# Mutations in a minibinder designed against a Rhizobium putative quinol monooxygenase

Target, a putative quinol monooxygenase from Rhizobium: MVRLKIHPGKLDEFKRIAADSIRVAREKDTGTIRYDIFLNDNETEAVVYEEFANPAARLEHLANLDGNVAGMLAIVDMQAVVSF

Starting minibinder: SSSSKEVKFSVDPDGKDYSVSVELDGRIIVVRARVNEDNSVDLFLEIRRLDGTIIFRGPLERLDLKDFKISPAFIFMILFIALQDVIEELEALQ

Predicted structure:
């Protein structure tokens, strides 16, 4: 699970990249089991649920995303999830 | 219960050493990647004090990425995944 904070003013760009990334996962990935993106109620944060058959499938997915990875990193702050 | 912590991404001036880091429990957890000339990538774990002093450094893994286009964004995502795995392992030890 990956948490993202969307930079102010970047919601429309986020939605475009997210939609394209979901399409890429559906059309190009061979070992991706789940790739879903959810926005919180005020659309300032997203959660990505992803599941892969094996570590190689994750690398394939990242490669298939191509420029979408760089595009996303430019408009979000990546968050690590910490449990207490 | 859980929380989220902002992850910082950086690259050293030589363009070959990438890192991702997070502040956790008064320390900085860092995963570093060194991209080698043969397109292998060495991953390292560092734990630092808040002043940046390295108090632990050890190898994590060596990846053979010759079949992939290696970009800064690709490396940062690999590092982020490794960082999250390290956090989960550290939490399992508590």
């Amino acid at each position: 699970m990956v948490r993202l904070k969307i930079h102010p003013g970047k919601l429309d760009e986020f939605k475009r990249i997210a939609a394209d990334s979901i399409r890429v996962a559906r059309e190009k990935d061979t070992g991706t089991i789940r790739y879903d993106i959810f926005l919180n109620d005020n659309e300032t944060e997203a959660v990505v649920y992803e599941e892969f058959a094996n570590p190689a499938a994750r690398l394939e997915h990242l490669a298939n995303l191509d420029g979408n990875v760089a595009g996303m990193l430019a408009i979000v702050d990546m968050q690590a999830v910490v449990s207490f | 219960s859980s929380s989220s912590k902002e992850v910082k991404f950086s690259v050293d001036p030589d363009g070959k050493d990438y890192s991702v880091s997070v502040e956790l429990d008064g320390r900085i957890i860092v995963v570093r990647a060194r991209v080698n000339e043969d397109n292998s990538v060495d991953l390292f774990l560092e734990i630092r004090r808040l002043d940046g002093t390295i108090i632990f450094r050890g190898p994590l893994e060596r990846l053979d990425l010759k079949d992939f286009k290696i970009s800064p964004a690709f490396i940062f995502m690999i590092l982020f995944i490794a960082l999250q795995d390290v956090i989960e392992e550290l939490e399992a030890l508590q």

All structures, and all judgements of whether a mutation strengthened, weakened or maintained binding, came from computation rather than measurement.

## 1. A73G and I87P

The variant carrying A73G and I87P was a far poorer predicted binder than its parent, the starting design. No reliable complex was modelled. Binder A73 had rested against target V69 and A70, while binder I87 only grazed target A80, V81 and V82. Both mutations fell in the binder's helix, which glycine and proline may have destabilized.

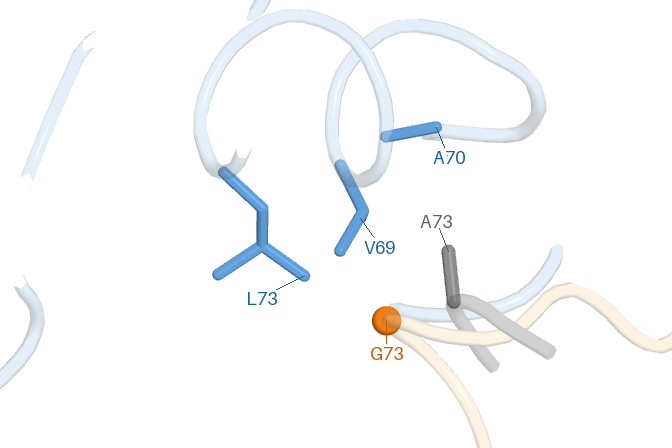
Binder A73G with target V69, A70 and L73, showing the old side chain in gray, the new in orange and target residues in blue. Here and below, any dashes link polar atoms that lie close in one sampled model; only those that persist from model to model count as bonds in the text.

## 2. S2V and E91R

S2V with E91R was predicted to be tolerated, and the parent was retained. Binder position 2 stayed peripheral. The arginine lost the glutamate's packing against target V82 and S83 but kept its hydrogen bond to the S83 backbone, suggesting that a negative charge was unnecessary there.

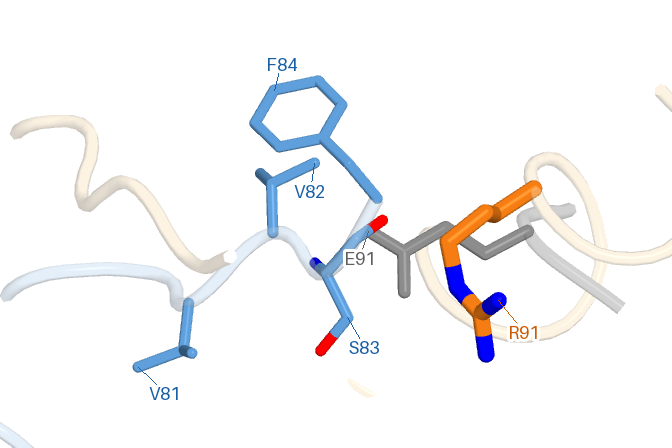
Binder E91R with target V81, V82, S83 and F84.

## 3. S4P and E91A

Predicted affinity was lower with S4P and E91A. The proline added contact with target R3, but binder S1 and S3 lost their backbone hydrogen bonds to target F84 and V82. The alanine touched target F84 in place of V82 and S83, losing the hydrogen bond to the latter. Proline suits β-strands poorly and may have loosened the pairing between the chains.

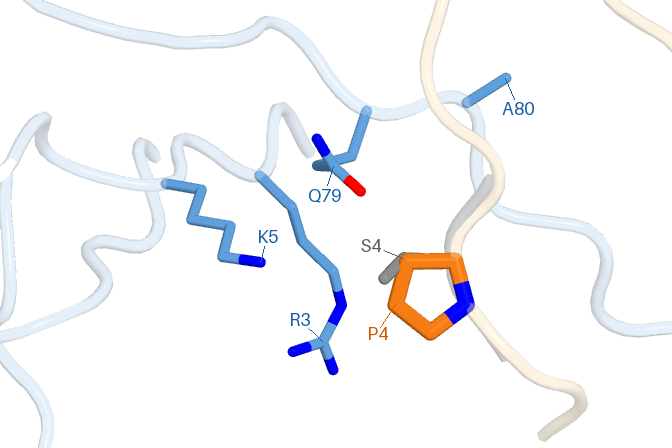
Binder S4P with target R3, K5, Q79 and A80.

## 4. S3M and I78M

S3M and I78M together scored level with the parent and were not kept. Like the serine, binder M3 touched target F84 and bonded to V82 through its backbone, an interaction open to most side chains. In the binder's helix, M78 reached target L62 as well as L59, without evident benefit.

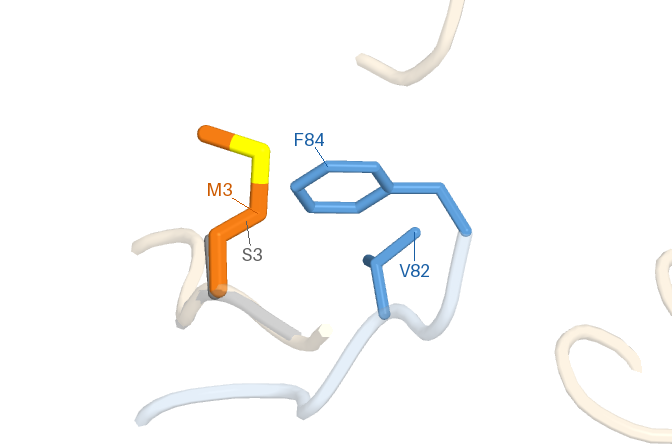
Binder S3M with target V82 and F84.

## 5. E6L and F80V

With E6L and F80V, the variant scored far below the parent and yielded no trustworthy pose. Binder E6 had lain against the similarly charged target D77, and binder F80 had reached from the helix to target V2, M78 and Q79. Valine was probably too short to replace the ring, outweighing any relief of charge repulsion, although the mutations were not tested separately.

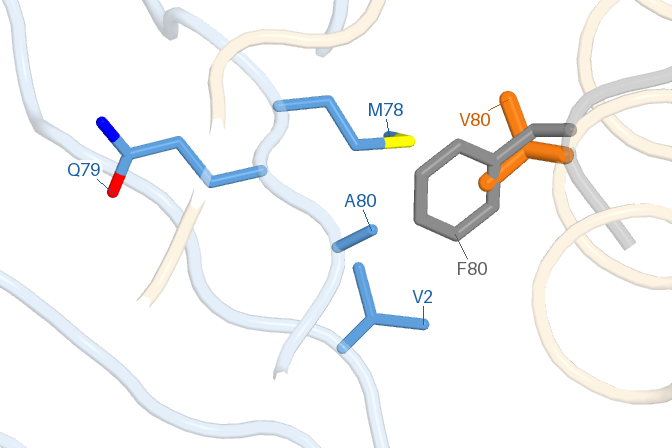
Binder F80V with target V2, M78, Q79 and A80.

## 6. S4T and V7Q

The modelled interaction became much weaker with S4T and V7Q. The threonine preserved contact with target Q79. The glutamine still hydrogen-bonded to the target M78 backbone but lost the valine's packing against M78, Q79 and A80, and binder F9 also left target M78. A polar side chain appeared ill suited to this largely hydrophobic spot.

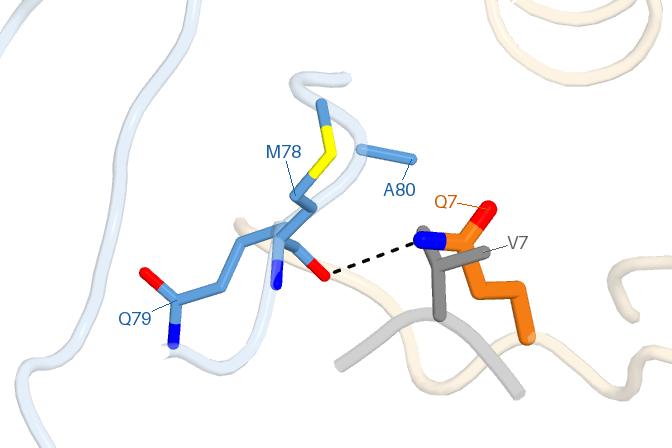
Binder V7Q with target M78, Q79 and A80.

## 7. F68Y and F80Y

F68Y with F80Y gave a better predicted binder, which became the parent. Binder Y68, in a loop, met target L59 and A63 as the phenylalanine had, and nearby binder L65 gained contact with L59. Binder Y80 stayed against target V2 and M78 and added a hydrogen bond to the Q79 backbone. Combining a ring with a hydroxyl plausibly suited this site, but neither mutation could be credited alone.

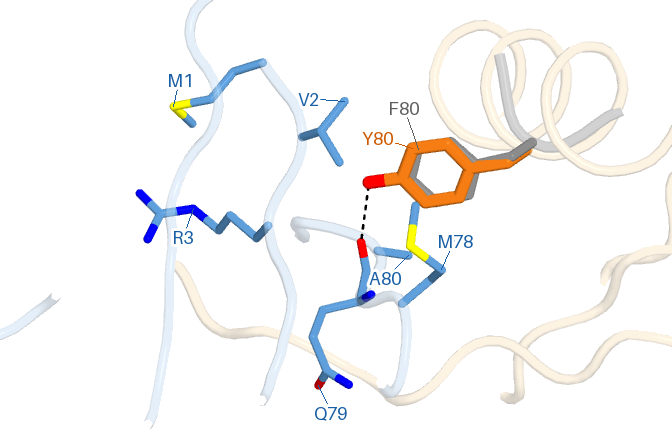
Binder F80Y with target M1, V2, R3, M78, Q79 and A80.

## 8. E6V and F76Y

The combination of E6V and F76Y was predicted to be damaging. The valine removed the like-charge pairing with target D77 but also the packing against it. In the binder's helix, Y76 engaged target L73 and M78, whereas the phenylalanine had only brushed L73. These apparently helpful changes left the decline largely unexplained.

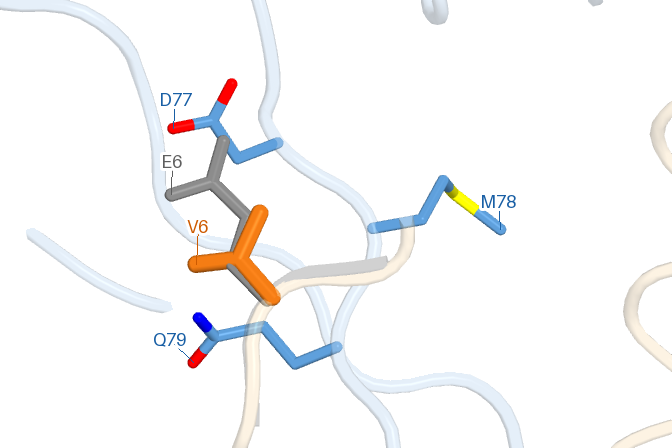
Binder E6V with target D77, M78 and Q79.

## 9. A73F and F76Y

Predicted affinity was much lower when A73F accompanied F76Y. Binder F73 touched target A70 and L73 but lost the alanine's contact with V69, while binder Y76 remained marginal. A new hydrogen bond from binder S71 to target D66 did not compensate. The large ring may have been too bulky for a site where the two proteins' helices approached closely.

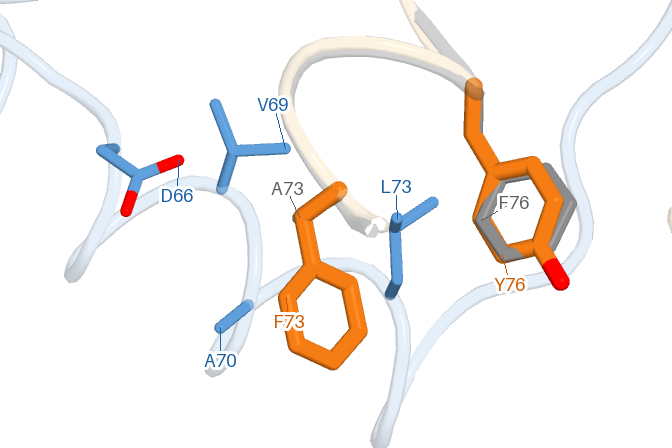
Binder A73F and F76Y with target D66, V69, A70 and L73.

## 10. S2I and A73V

A variant with S2I and A73V scored far below the parent, and its placement on the target was uncertain. Binder S2 had made little contact and had accepted the similar valine in variant 2, so suspicion fell on A73V. Even a modest, β-branched enlargement may have fitted poorly against target V69 and A70 or strained the binder's helix.

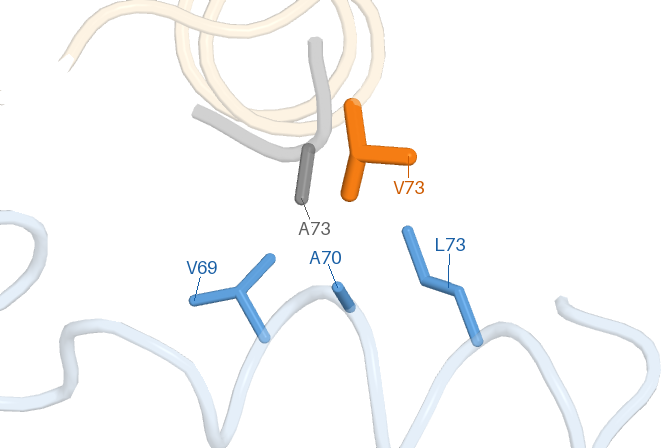
Binder A73V with target V69, A70 and L73.

## 11. F9L and Y80R

F9L and Y80R together were predicted to be severely damaging, leaving no dependable model of the complex. Binder F9, in the second strand, had contacted target L73 and M78, and binder Y80 had covered target V2 and M78. Leucine at least preserved hydrophobicity, whereas arginine would bring a charge to a nonpolar patch, making Y80R the likelier cause.

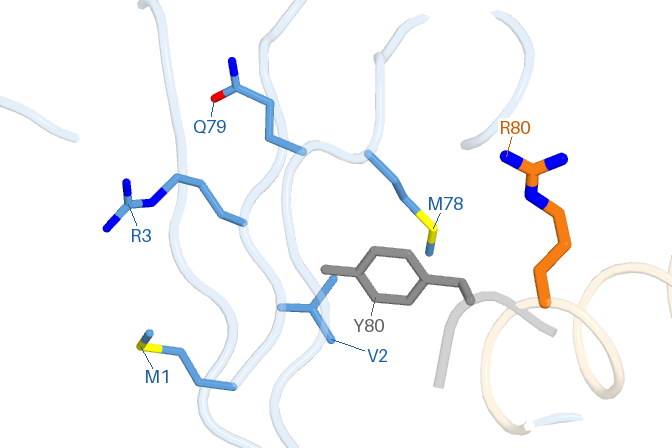
Binder Y80R with target M1, V2, R3, M78 and Q79.

## 12. L65V and E91H

Predicted affinity was essentially unchanged by L65V and E91H, so the parent stood. The shorter valine largely withdrew from target L59. The histidine traded contacts with target V82 and S83 for one with F84, and binder S1 lost its backbone bond to F84. These outlying interactions seemed dispensable, or were offset by new contacts from binder K5 to target V82 and binder Y68 to target E60.

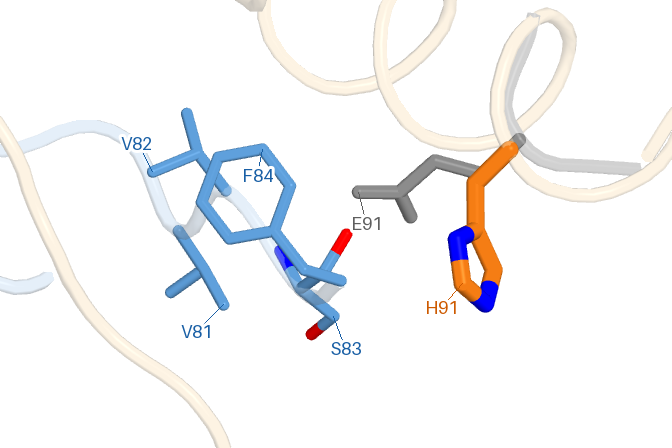
Binder E91H with target V81, V82, S83 and F84.

## 13. S2W and V7Q

Pairing S2W with V7Q produced a far poorer predicted binder. The tryptophan lay along target V81, V82 and S83, but the glutamine kept only the contact with target A80, losing the backbone bond to M78. Binder F9 also disengaged from target L73 and M78. The resemblance to variant 6 pointed to V7Q as the shared liability.

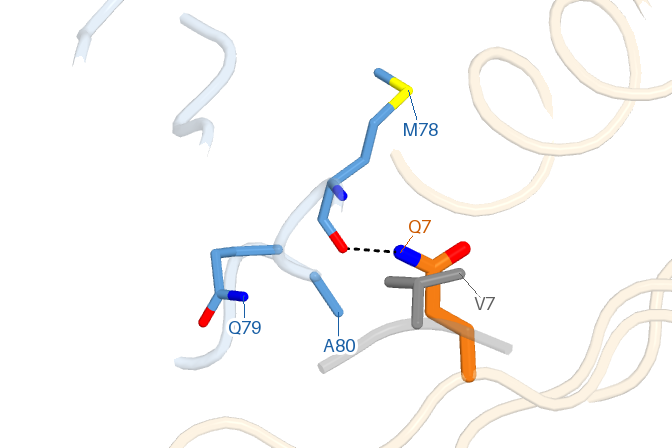
Binder V7Q with target M78, Q79 and A80.

## 14. Y80L and E91T

The modelled interaction weakened sharply with Y80L and E91T. The leucine still reached target M78 but lost V2 and the hydrogen bond to Q79. The threonine barely met target V82 and no longer bonded to S83. Because variant 12 had lost that S83 bond without penalty, removal of the tyrosine was the more probable explanation.

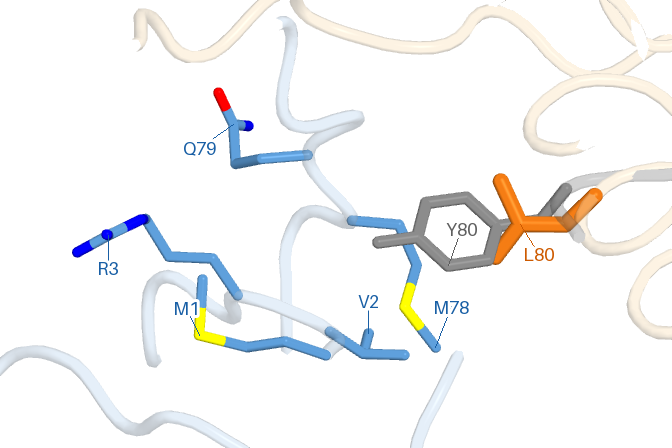
Binder Y80L with target M1, V2, R3, M78 and Q79.

## 15. S3E and S4L

S3E with S4L scored above the parent and replaced it. Binder E3 preserved the serine's backbone bond to target V82 and its contact with F84. Binder L4 spanned target R3, Q79 and V81, where the serine had touched only Q79. The leucine may have helped by covering more nonpolar surface while leaving the strands paired, although its effect was not isolated.

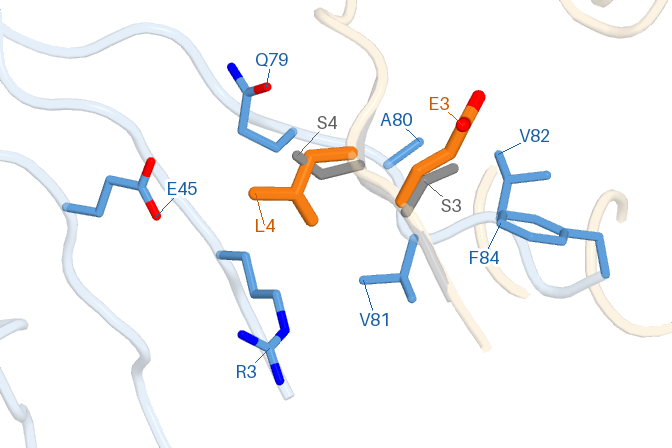
Binder S4L and S3E with target R3, E45, Q79, A80, V81, V82 and F84.

## 16. V7I and Y80L

Predicted affinity fell far below that of the new parent with V7I and Y80L. The isoleucine kept all the valine's contacts and added target V2. The leucine touched target V2 and M78 but lost both packing and hydrogen bonding with Q79. As in variant 14, a hydrophobic side chain without a ring seemed insufficient at binder position 80.

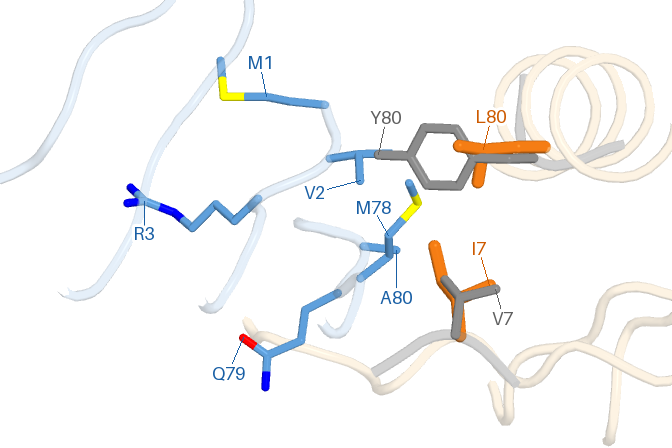
Binder V7I and Y80L with target M1, V2, R3, M78, Q79 and A80.

## 17. F9L and V20A

F9L with V20A was predicted to be neutral and was not carried forward. Binder L9 only skimmed target L73 and M78, and position 20 had no consistent target contact in either form. Binder F76 moved against target L73, and binder Y80 gained a hydrogen bond to the target R3 backbone, perhaps compensating. This tolerance further implicated Y80R in variant 11.

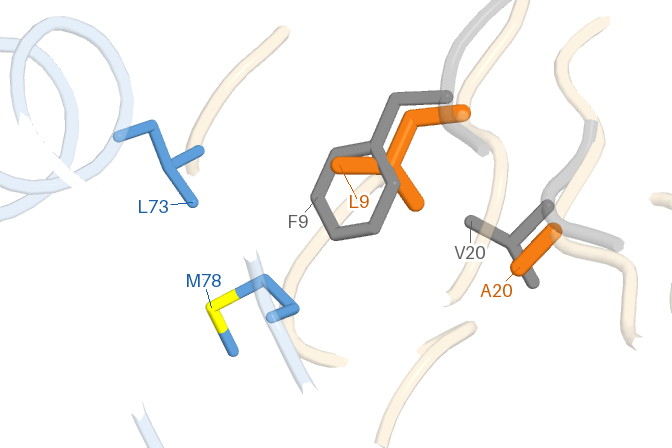
Binder F9L and V20A with target L73 and M78.

## 18. K5L and F76L

The variant with K5L and F76L scored about the same as the parent, which was retained. Binder L5 reproduced the lysine's backbone bond to target A80 and its contact with V82, so the charge appeared unimportant. Binder L76 sat more closely against target L73, while binder E6 and Q84 lost packing with target D77 and V81, respectively.

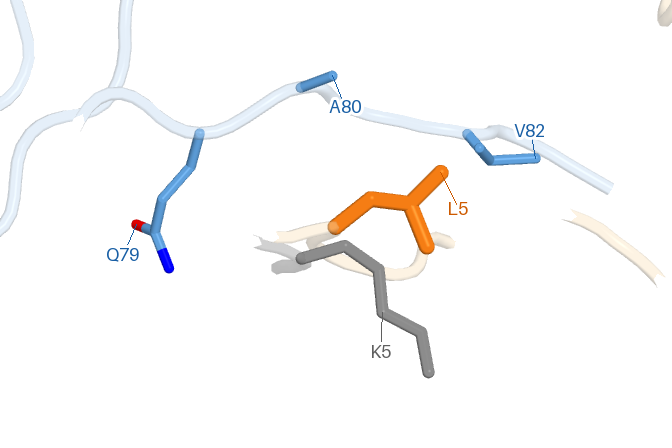
Binder K5L with target Q79, A80 and V82.

## Final design and preferences of the target

The best design was variant 15, carrying S3E, S4L, F68Y and F80Y. It was a better predicted binder than the starting design, and its interface was modelled with confidence.

Final sequence: SSELKEVKFSVDPDGKDYSVSVELDGRIIVVRARVNEDNSVDLFLEIRRLDGTIIFRGPLERLDLKDYKISPAFIFMILYIALQDVIEELEALQ

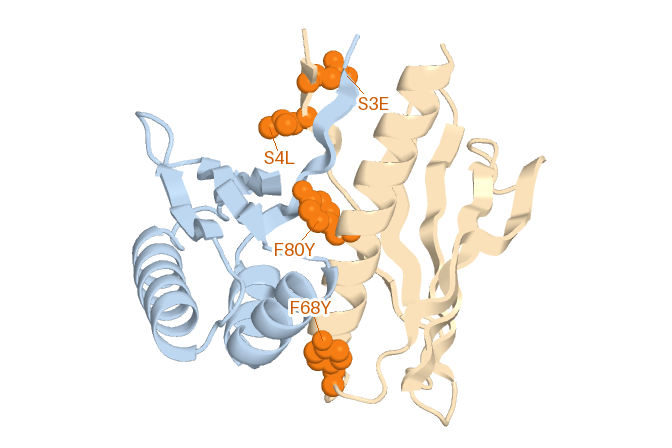
The final complex, with the target in pale blue, the binder in pale orange and side chains that differ from the start as orange spheres.

The predictions favored a binder that paired with the target's terminal strand, with backbone hydrogen bonds from binder positions 1, 3, 5 and 7 to target F84, V82, A80 and M78. Along this segment, they favored a hydrophobic valine at 7 and leucine at 4, the latter alongside glutamate at 3. Positions 3 and 5 accepted quite different side chains.

Beside this strand, the binder's helix and an adjoining loop covered target L59, L62, V69 and M78, using binder Y68, F74, M77 and I78 among others. The models preferred an aromatic residue at binder position 80, with tyrosine able to hydrogen-bond to the target Q79 backbone, and a small alanine at 73, facing target V69 and A70. Binder positions 9, 65, 78 and 91 were more permissive.

The predictions argued against valine, leucine or arginine at binder position 80, glycine or larger residues at 73, glutamine at 7, and proline within the pairing strand or helix. Neither variant that replaced binder E6 scored as well as its parent, despite that residue's proximity to target D77. Because every variant carried two mutations, these position-specific preferences remained inferences, best supported where a pattern recurred.